# Reading a minibinder interface on an acylphosphatase-like protein

A binder at this site faces two kinds of surface. One is an extended strand, with backbone groups available for hydrogen bonding and a mixture of basic, polar and hydrophobic side chains. The other is a patch of loops and helix, where aromatic rings sit among positive charges. The target is an acylphosphatase-like domain-containing protein from Bacteroidota, and the minibinder has 72 residues with which to meet both surfaces.

Target sequence: MRTAIKIIISLDARHTGFRFYALKKGRELGIVGNISYYGDTGGIVIHAEGKDSVLQQYVNILRQGTPYSKVISIMTIPDRMLNCVYFEIMPTLIPVPGSQIKKTRSISFKIGFFGL

Starting binder sequence: DDDDLIFGEAQIDVRYKDGSFIEIDVFIEEDKNGEVTATINVYESEDNPDADKLIGIAYRRALKKFLKRKAQ

The two are predicted to dock like this:
């Protein structure tokens, strides 16, 4: 049975690559949804859609952390099915309203190491 | 996706008094074949004339972290 959860994560450090780690692991499991920082504190919020057993496996993987990030706390709550198509990193969720996003760009490229 | 995680991340998040913003994420990772890729995400409420400068700063920060972690 497919369902949706919100995963709320507190980490011991910010900018350690945890969102991209979470993206990679979620994509490997066939999870769709989105990942964002929440505010300035380095907290992460994930909306994840998939089979309940797969979502539980995903949360267990995230709870283990990485060599670069210790998970201080992790909590899951039910979320609304949005029928997402992809699993994507999204902009930081701001608790106090400001201007809305009007322009988004994303680029990926290979880095060459020719000894320059 | 392997057991060894070598990557660098940097973010620049500038918020202005008028409520406008620019957010830049840079993620640099090495795959199983040793190939290194960078991903740069830019989100803005409006065109920012400093965007290229801020992207350059974020990229250099992410690359520095990546190289430091790779050297161990």
């Amino acid at each position: 049975m497919r369902t949706a959860i919100k995963i709320i994560i507190s980490l011991d450090a910010r900018h350690t690559g945890f969102r991209f780690y979470a993206l990679k692991k979620g994509r490997e499991l066939g999870i769709v949804g989105n990942i964002s920082y929440y505010g300035d504190t380095g907290g992460i919020v994930i909306h994840a859609e998939g089979k309940d057993s797969v979502l539980q496996q995903y949360v267990n993987i995230l709870r283990q952390g990485t060599p670069y990030s210790k998970v201080i706390s992790i909590m899951t709550i039910p979320d609304r099915m949005l029928n997402c198509v992809y699993f994507e990193i999204m902009p930081t969720l701001i608790p106090v309203p400001g201007s809305q996003i009007k322009k988004t760009r994303s680029i990926s490229f290979k880095i060459g190491f020719f000894g320059l | 996706d392997d057991d060894d995680l070598i990557f660098g991340e940097a973010q620049i998040d500038v918020r202005y008094k008028d409520g406008s913003f620019i957010e830049i994420d840079v993620f640099i990772e090495e795959d199983k074949n040793g190939e290194v890729t960078a991903t740069i995400n830019v989100y803005e409420s409006e065109d920012n004339p400093d965007a290229d400068k801020l992207i350059g700063i974020a990229y250099r920060r992410a690359l520095k972290k990546f190289l430091k972690r790779k050297a161990q």

The binder's third strand pairs with the target from Lys102 to Ile111, while its first strand lies against the target loop spanning His15 to Gly17. All structures and outcomes here are computed predictions, with no experiment behind them. Each round modifies the running best, which begins as the starting design.

## Round 1: E9K+D18N

Glu9, on the binder's first strand, forms a salt bridge with target Arg19 and hydrogen bonds with target Tyr37 and the Gly17 backbone. Binder loop residue Asp18 only grazes target Ser99.

In predicted binding, the variant falls far short of the running best and is dropped. It has no reliable bound arrangement. Placing lysine beside the target's positive Arg19 is the likely problem, although the substitutions are not separated.

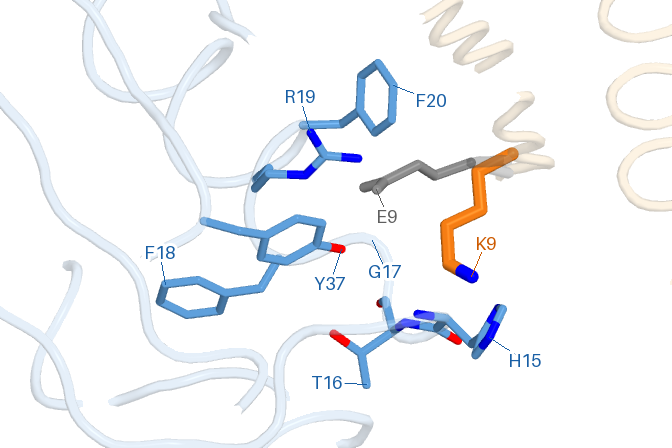
E9K beside target His15 through Phe20 and Tyr37, with the old side chain gray, the new one orange and target residues blue. Throughout, dashed lines are the polar contacts of just the one model drawn; the text goes by what most predictions agree on, which may be fewer bonds.

## Round 2: F7W+E44I

First-strand Phe7 rests against target Gly17 and Tyr68. Third-strand Glu44 pairs with the target backbone and forms salt bridges with target Lys103 and Arg105.

Computed binding strength is higher than for the running best, so both substitutions are carried forward. Binder Trp7 additionally reaches target Tyr21 and Thr66 and hydrogen bonds to the Thr16 backbone. Binder Ile44 keeps the backbone pairing without the salt bridges. Tryptophan's larger ring and NH donor plausibly explain the gain.

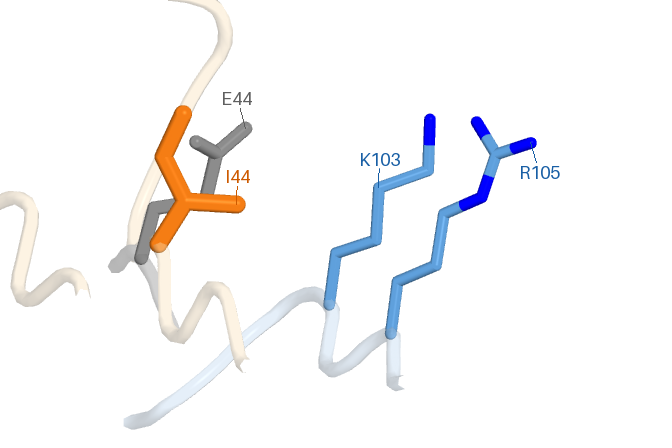
E44I beside target Lys103 and Arg105.

## Round 3: V26A+A51E

Neither Val26, on the binder's second strand, nor Ala51, in its helix, touches the target consistently.

The variant is predicted to bind better and becomes the running best. Binder Glu51 forms salt bridges with target Lys103 and Arg105, while binder Ala26 makes no steady contact. It is tempting to credit the visible charge pairing, but the smaller side chain at position 26 could equally be changing how the binder settles.

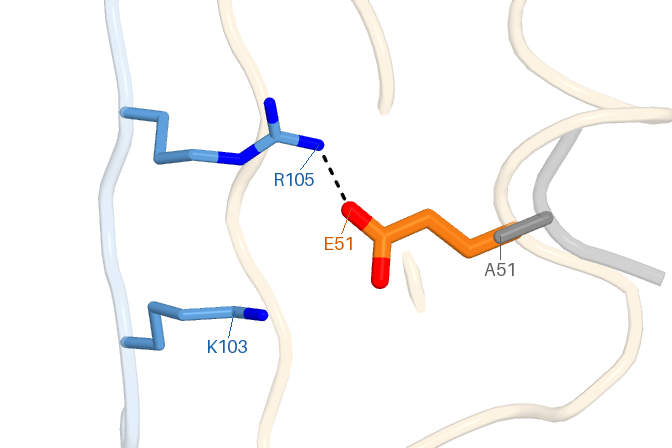
A51E beside target Lys103 and Arg105.

## Round 4: K65L+R69S

In the binder's helix, Lys65 hydrogen bonds to the backbone of target His15, and Arg69 lies against target Tyr68.

With these substitutions, modelled affinity drops sharply, and the running best stands. Binder Leu65 has no lasting contact, and Ser69 trades packing for a hydrogen bond to target Tyr68. The helix probably needs long side chains with polar tips to engage these target loops.

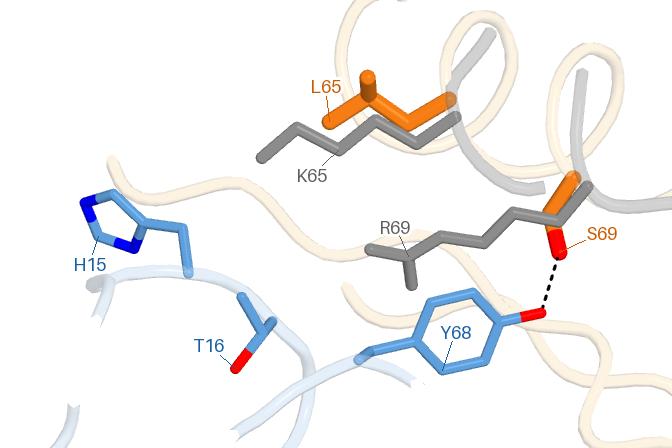
K65L and R69S with target His15, Thr16 and Tyr68.

## Round 5: F27I+E46M

Phe27, on the binder's second strand, contacts target Gly17 and Phe20. Binder loop residue Glu46 just brushes target Lys102.

The prediction is a looser binder, so neither substitution is kept. Binder Ile27 still meets target Phe20 but misses Gly17, and a new salt bridge between binder Asp52 and target Arg105 does not rescue the variant. A flat ring may cover this surface better than a short, branched chain.

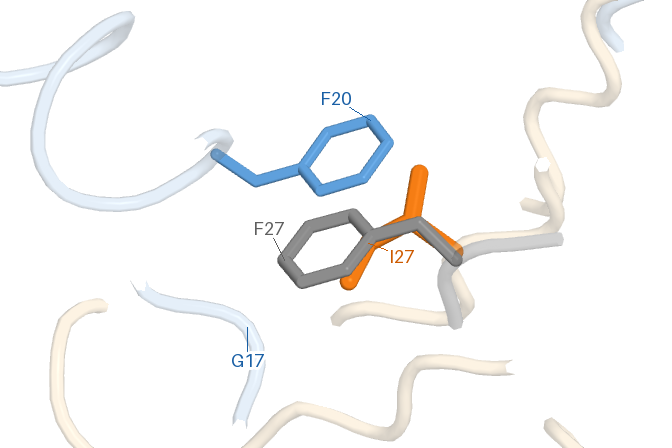
F27I with target Gly17 and Phe20.

## Round 6: L5K+I44E

Binder loop residue Leu5 touches target Pro67, and its backbone hydrogen bonds to target Tyr68. Binder Ile44 pairs with the backbone of target Lys102 and Lys103.

Predicted binding is essentially unaltered, and the running best stays. Binder Lys5 keeps leucine's contacts, and Glu44 regains a salt bridge to target Lys103. Both positions bond through their backbones, which may explain the tolerance, though opposing effects could also cancel.

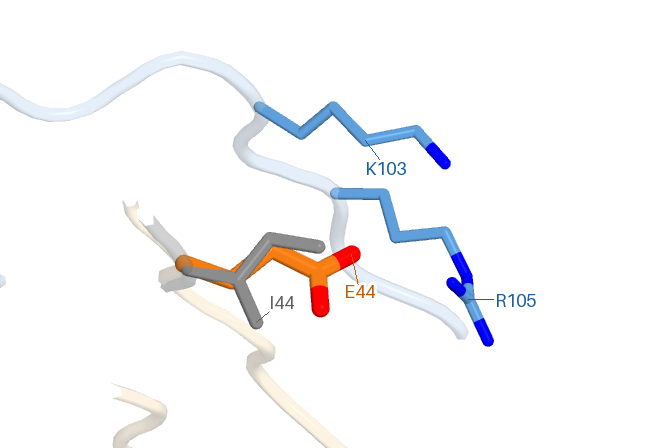
I44E beside target Lys103 and Arg105.

## Round 7: D4T+R69K

Asp4, in the binder's opening loop, forms a salt bridge with target Lys24. Binder Arg69 leans on target Tyr68.

The variant outperforms the running best in predicted binding and replaces it. Binder Lys69 keeps the tyrosine contact. Binder Thr4 has no steady partner, but neighbouring Asp3 now pairs with target Lys24 and Lys25, despite approaching the like-charged Glu28. This rearrangement may help, but its share cannot be separated from that of R69K.

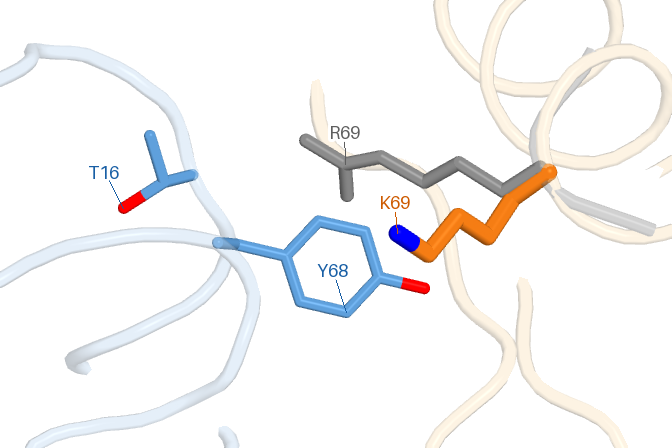
R69K with target Thr16 and Tyr68.

## Round 8: E9Y+A38W

Binder Glu9 holds its polar network with target Gly17, Arg19 and Tyr37. Ala38, on the binder's third strand, pairs with the backbone of target Phe109 and nestles against Phe109 and Ile111.

Computed binding strength is far lower, with no dependable placement of the binder, and the variant is dropped. Tyrosine removes the charge that complements target Arg19, while tryptophan may crowd the paired strands. Either could be enough.

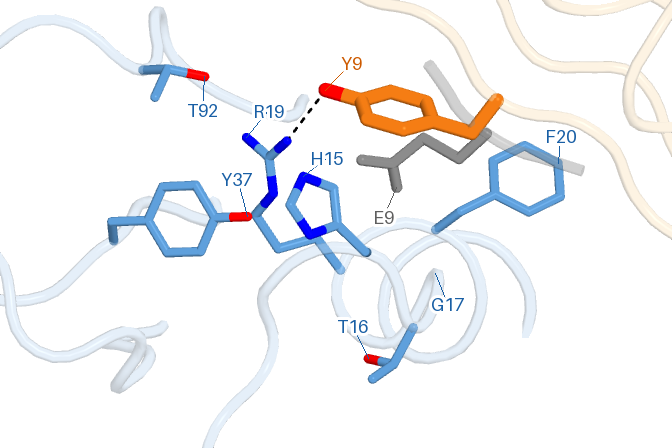
E9Y among target His15, Gly17, Arg19, Phe20 and Tyr37.

## Round 9: E51W+K69V

In the binder's helix, Glu51 forms a salt bridge with target Arg105, and Lys69 touches target Tyr68.

The variant is expected to bind worse and is not kept. Binder Trp51 only skims target Lys103 and Arg105, while binder Val69 still meets the tyrosine. Elsewhere, binder Asp3 loses its bridge to target Lys24. The cost could come from bulk at position 51, shorter reach at 69 or such indirect shifts.

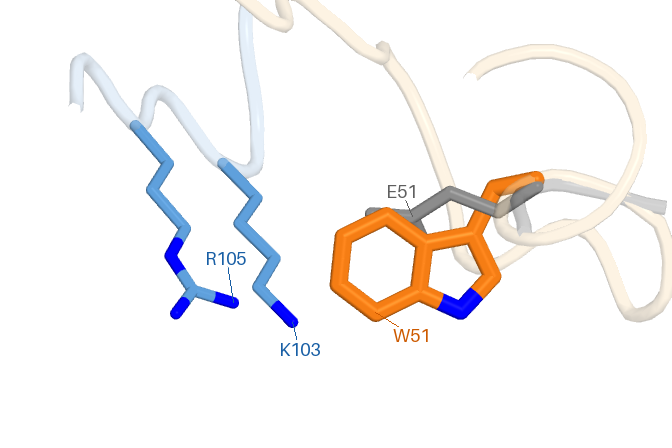
E51W beside target Lys103 and Arg105.

## Round 10: T39L+S45E

Thr39, on the binder's third strand, touches target Phe20 and hydrogen bonds to target Ser108. Binder loop residue Ser45 sits lightly against target Ser99 through Lys102.

Modelled affinity falls steeply, leaving the running best in place. Binder Leu39 keeps the packing but has no hydroxyl for the hydrogen bond. Binder Glu45 engages target Ser99 and Gln100, while binder Gly19 loses its backbone pairing with that serine. The missing hydroxyl and a crowded loop are both plausible causes.

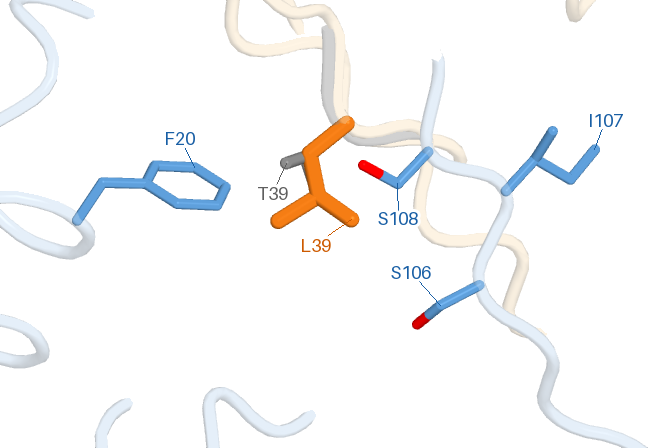
T39L with target Phe20, Ser106, Ile107 and Ser108.

## Round 11: D47Y+I55E

Binder loop residue Asp47 forms a salt bridge with target Lys102. Ile55, in the binder's helix, makes only glancing contact with target Arg105.

The prediction is a far looser binder with no trustworthy bound structure, so the pair is discarded. Tyrosine cannot supply the salt bridge, and a charge at position 55 might disturb the binder's own packing, but there are no contacts to confirm either idea.

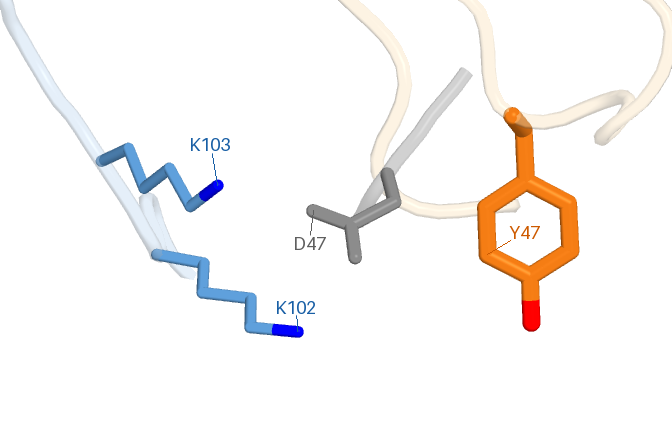
D47Y, laid onto the earlier design's pose, beside target Lys102 and Lys103.

## Round 12: L5D+S45Y

Binder Leu5 rests on target Pro67, and binder Ser45 lies at the edge of target Ser99 through Lys102.

Predicted binding is greatly reduced, and neither substitution is kept. Binder Asp5 retains its backbone bond to target Tyr68 but leaves the proline. Binder Tyr45 presses against target Ser99 and Gln100, and binder Gly19 again loses its backbone pairing. Together with round 10, this suggests limited room at position 45, though neither round isolates it.

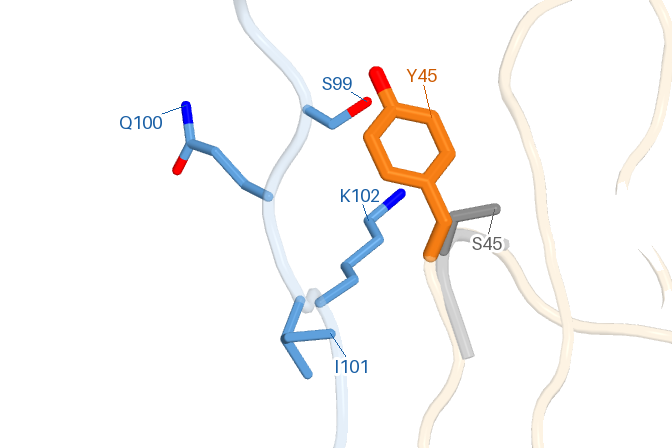
S45Y with target Ser99, Gln100, Ile101 and Lys102.

## Round 13: W7F+K69R

Binder Trp7 contacts target Gly17, Tyr21, Thr66 and Tyr68 and hydrogen bonds to the Thr16 backbone. Binder Lys69 also touches target Tyr68.

In computed binding, the variant underperforms the running best by a wide margin and is dropped. Binder Arg69 keeps its contact, but Phe7 loses the hydrogen bonds and no longer reaches target Tyr21. The smaller ring, which lacks a donor, is the likelier cause.

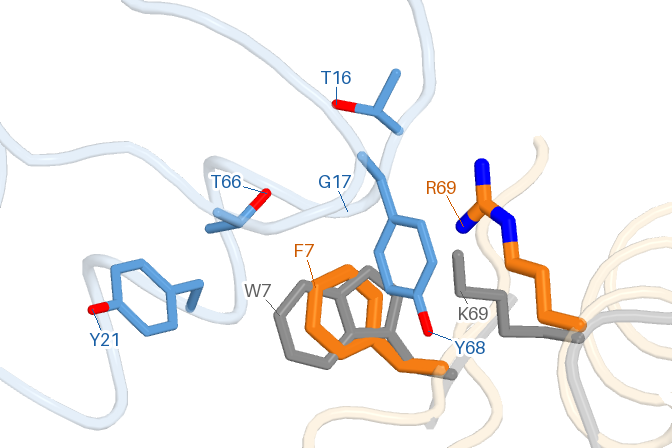
W7F and K69R with target Thr16, Gly17, Tyr21, Thr66 and Tyr68.

## Round 14: Y43M+I55Y

Tyr43, on the binder's third strand, hydrogen bonds to the backbone of target Ile89 and lies against Met90, Pro91 and Thr104. Binder Ile55 scarcely reaches target Arg105.

Predicted binding strength is far lower than for the running best, which stands. Binder Met43 touches target Ile89 through Pro91 but loses the hydrogen bond and the Thr104 contact. Binder Tyr55 only grazes target Ile107 and Phe109. Methionine probably cannot replace a ring bearing a hydroxyl, although, as in round 11, losing binder Ile55 may also matter.

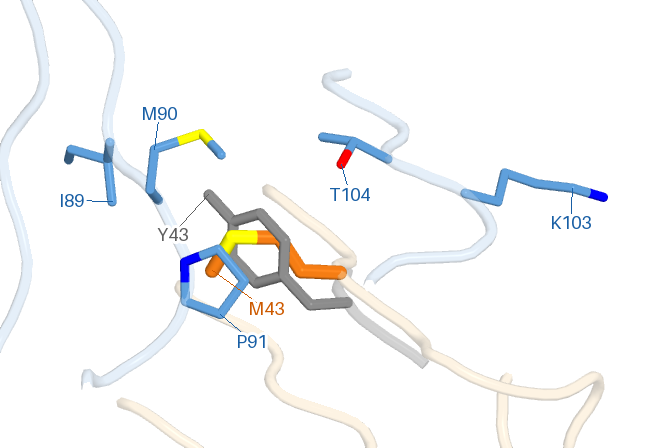
Y43M with target Ile89, Met90, Pro91, Lys103 and Thr104.

## Round 15: W7F+I44E

Binder Trp7 spans the target's Thr16 and Tyr68 loops, while binder Ile44 pairs with target Lys102 and Lys103.

The variant is predicted to bind much worse and is set aside. Binder Glu44 restores a salt bridge to target Lys103, but binder Phe7 gives up the hydrogen bonds and the contacts with target Tyr21 and Thr66. Because I44E is tolerated alongside L5K in round 6, suspicion falls mainly on W7F.

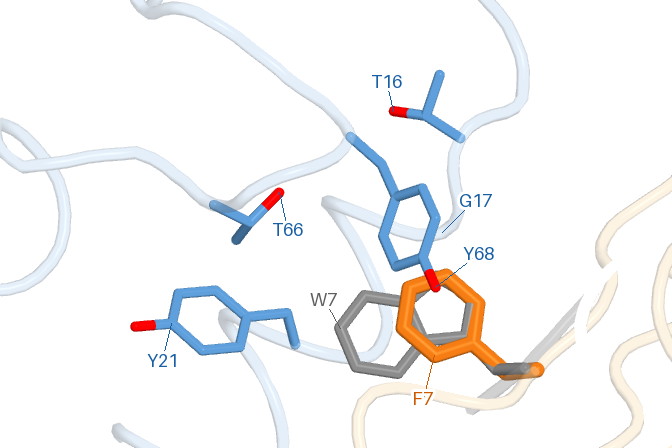
W7F with target Thr16, Gly17, Tyr21, Thr66 and Tyr68.

## Round 16: W7F+A26V

Binder Trp7 bonds to target Thr16 and reaches Tyr21 and Thr66, whereas binder Ala26 has no consistent target partner.

With this pair, modelled affinity plunges, and the running best is unchanged. Binder Phe7 touches only target Thr16, Gly17 and Tyr68, and binder Val26 gains no contact. Large losses now accompany W7F with three different partners, which strongly suggests that the tryptophan matters.

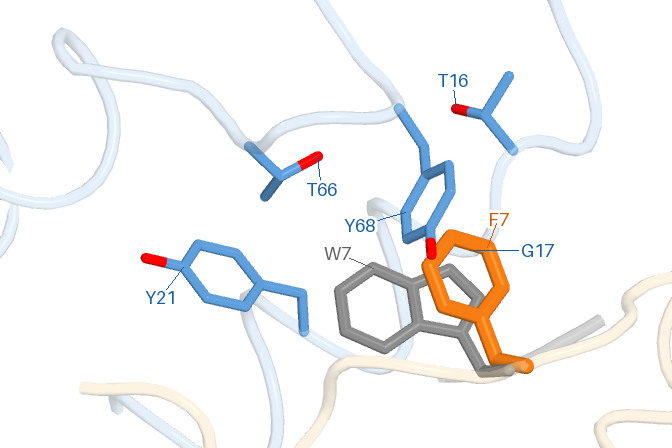
W7F amid target Thr16, Gly17, Tyr21, Thr66 and Tyr68.

## Round 17: E35H+K65S

Glu35, on the binder's third strand, forms a salt bridge with target Lys110. Binder Lys65 bonds to the backbone of target His15.

The prediction is a looser binder, and the pair is not kept. Binder His35 merely brushes the target lysine, and binder Ser65 makes no steady contact. Histidine lacks the negative charge and serine the reach, so both may contribute.

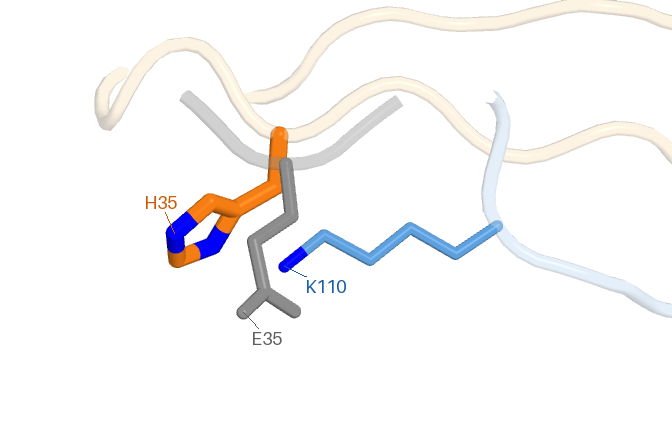
E35H beside target Lys110.

## Round 18: S20H+E51K

Ser20, on the binder's second strand, makes a backbone hydrogen bond with target Ser99. Binder Glu51 pairs with target Arg105.

Computed binding is about the same, so the running best stays. Binder His20 lightly touches target Gln100, and binder Lys51 has no lasting partner. Tolerance of this charge reversal suggests that the salt bridge is dispensable, unless S20H compensates in a way the contacts do not reveal.

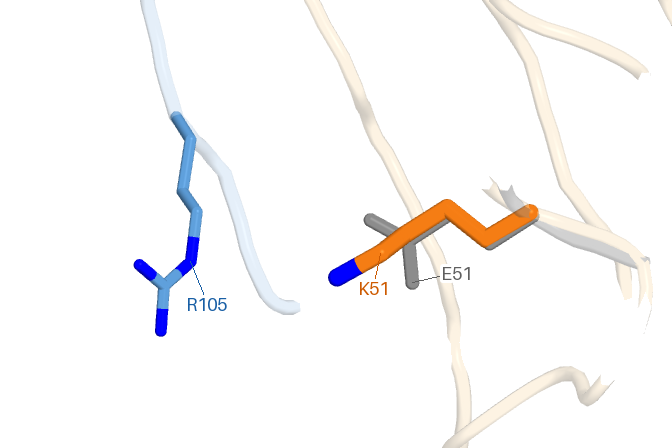
E51K beside target Arg105.

## The overall best design

The best design is that of round 7. It carries D4T+F7W+V26A+E44I+A51E+R69K and is predicted to bind far better than the start, with a confidently modelled interface.

Final binder sequence: DDDTLIWGEAQIDVRYKDGSFIEIDAFIEEDKNGEVTATINVYISEDNPDEDKLIGIAYRRALKKFLKKKAQ

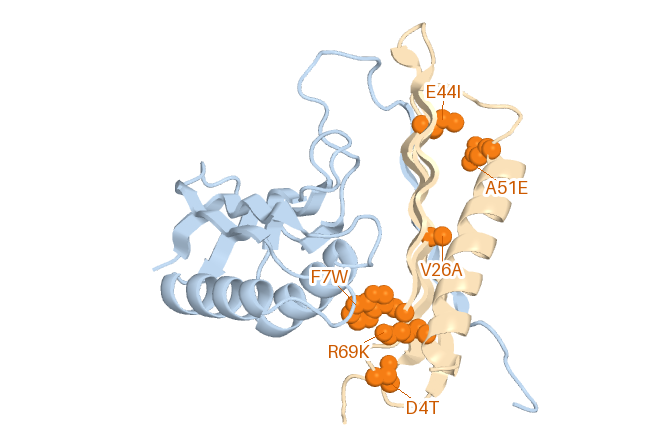
The whole final complex, with the target pale blue, the binder pale orange and side chains that differ from the start as orange spheres.

## What this target wants from a binder

The predictions favor a binder whose third strand pairs with target Lys102 to Ile111 while its first strand grips the nearby loops. Because substitutions come in pairs, the preference at each position is an inference. The best supported is tryptophan at binder position 7, combining broad packing with a hydrogen bond to the target Thr16 backbone. Next comes glutamate at position 9, facing target Arg19 and Tyr37.

Elsewhere on the binder, the predictions favor aromatic rings at Phe27 and Tyr43, a hydroxyl at Thr39, and small side chains at Ala38 and Ser45. They also favor acids at positions 35 and 47 opposite target lysines, a long donor at Lys65, and retention of Ile55 and Lys69. Binder positions 44 and 51 appear less particular about charge.

The changes to avoid are those that remove the acid facing target Arg19, add bulk where the chains run close, or sacrifice side-chain hydrogen bonds to the target backbone. In these predictions, an extra salt bridge elsewhere does not make up for a lost aromatic fit.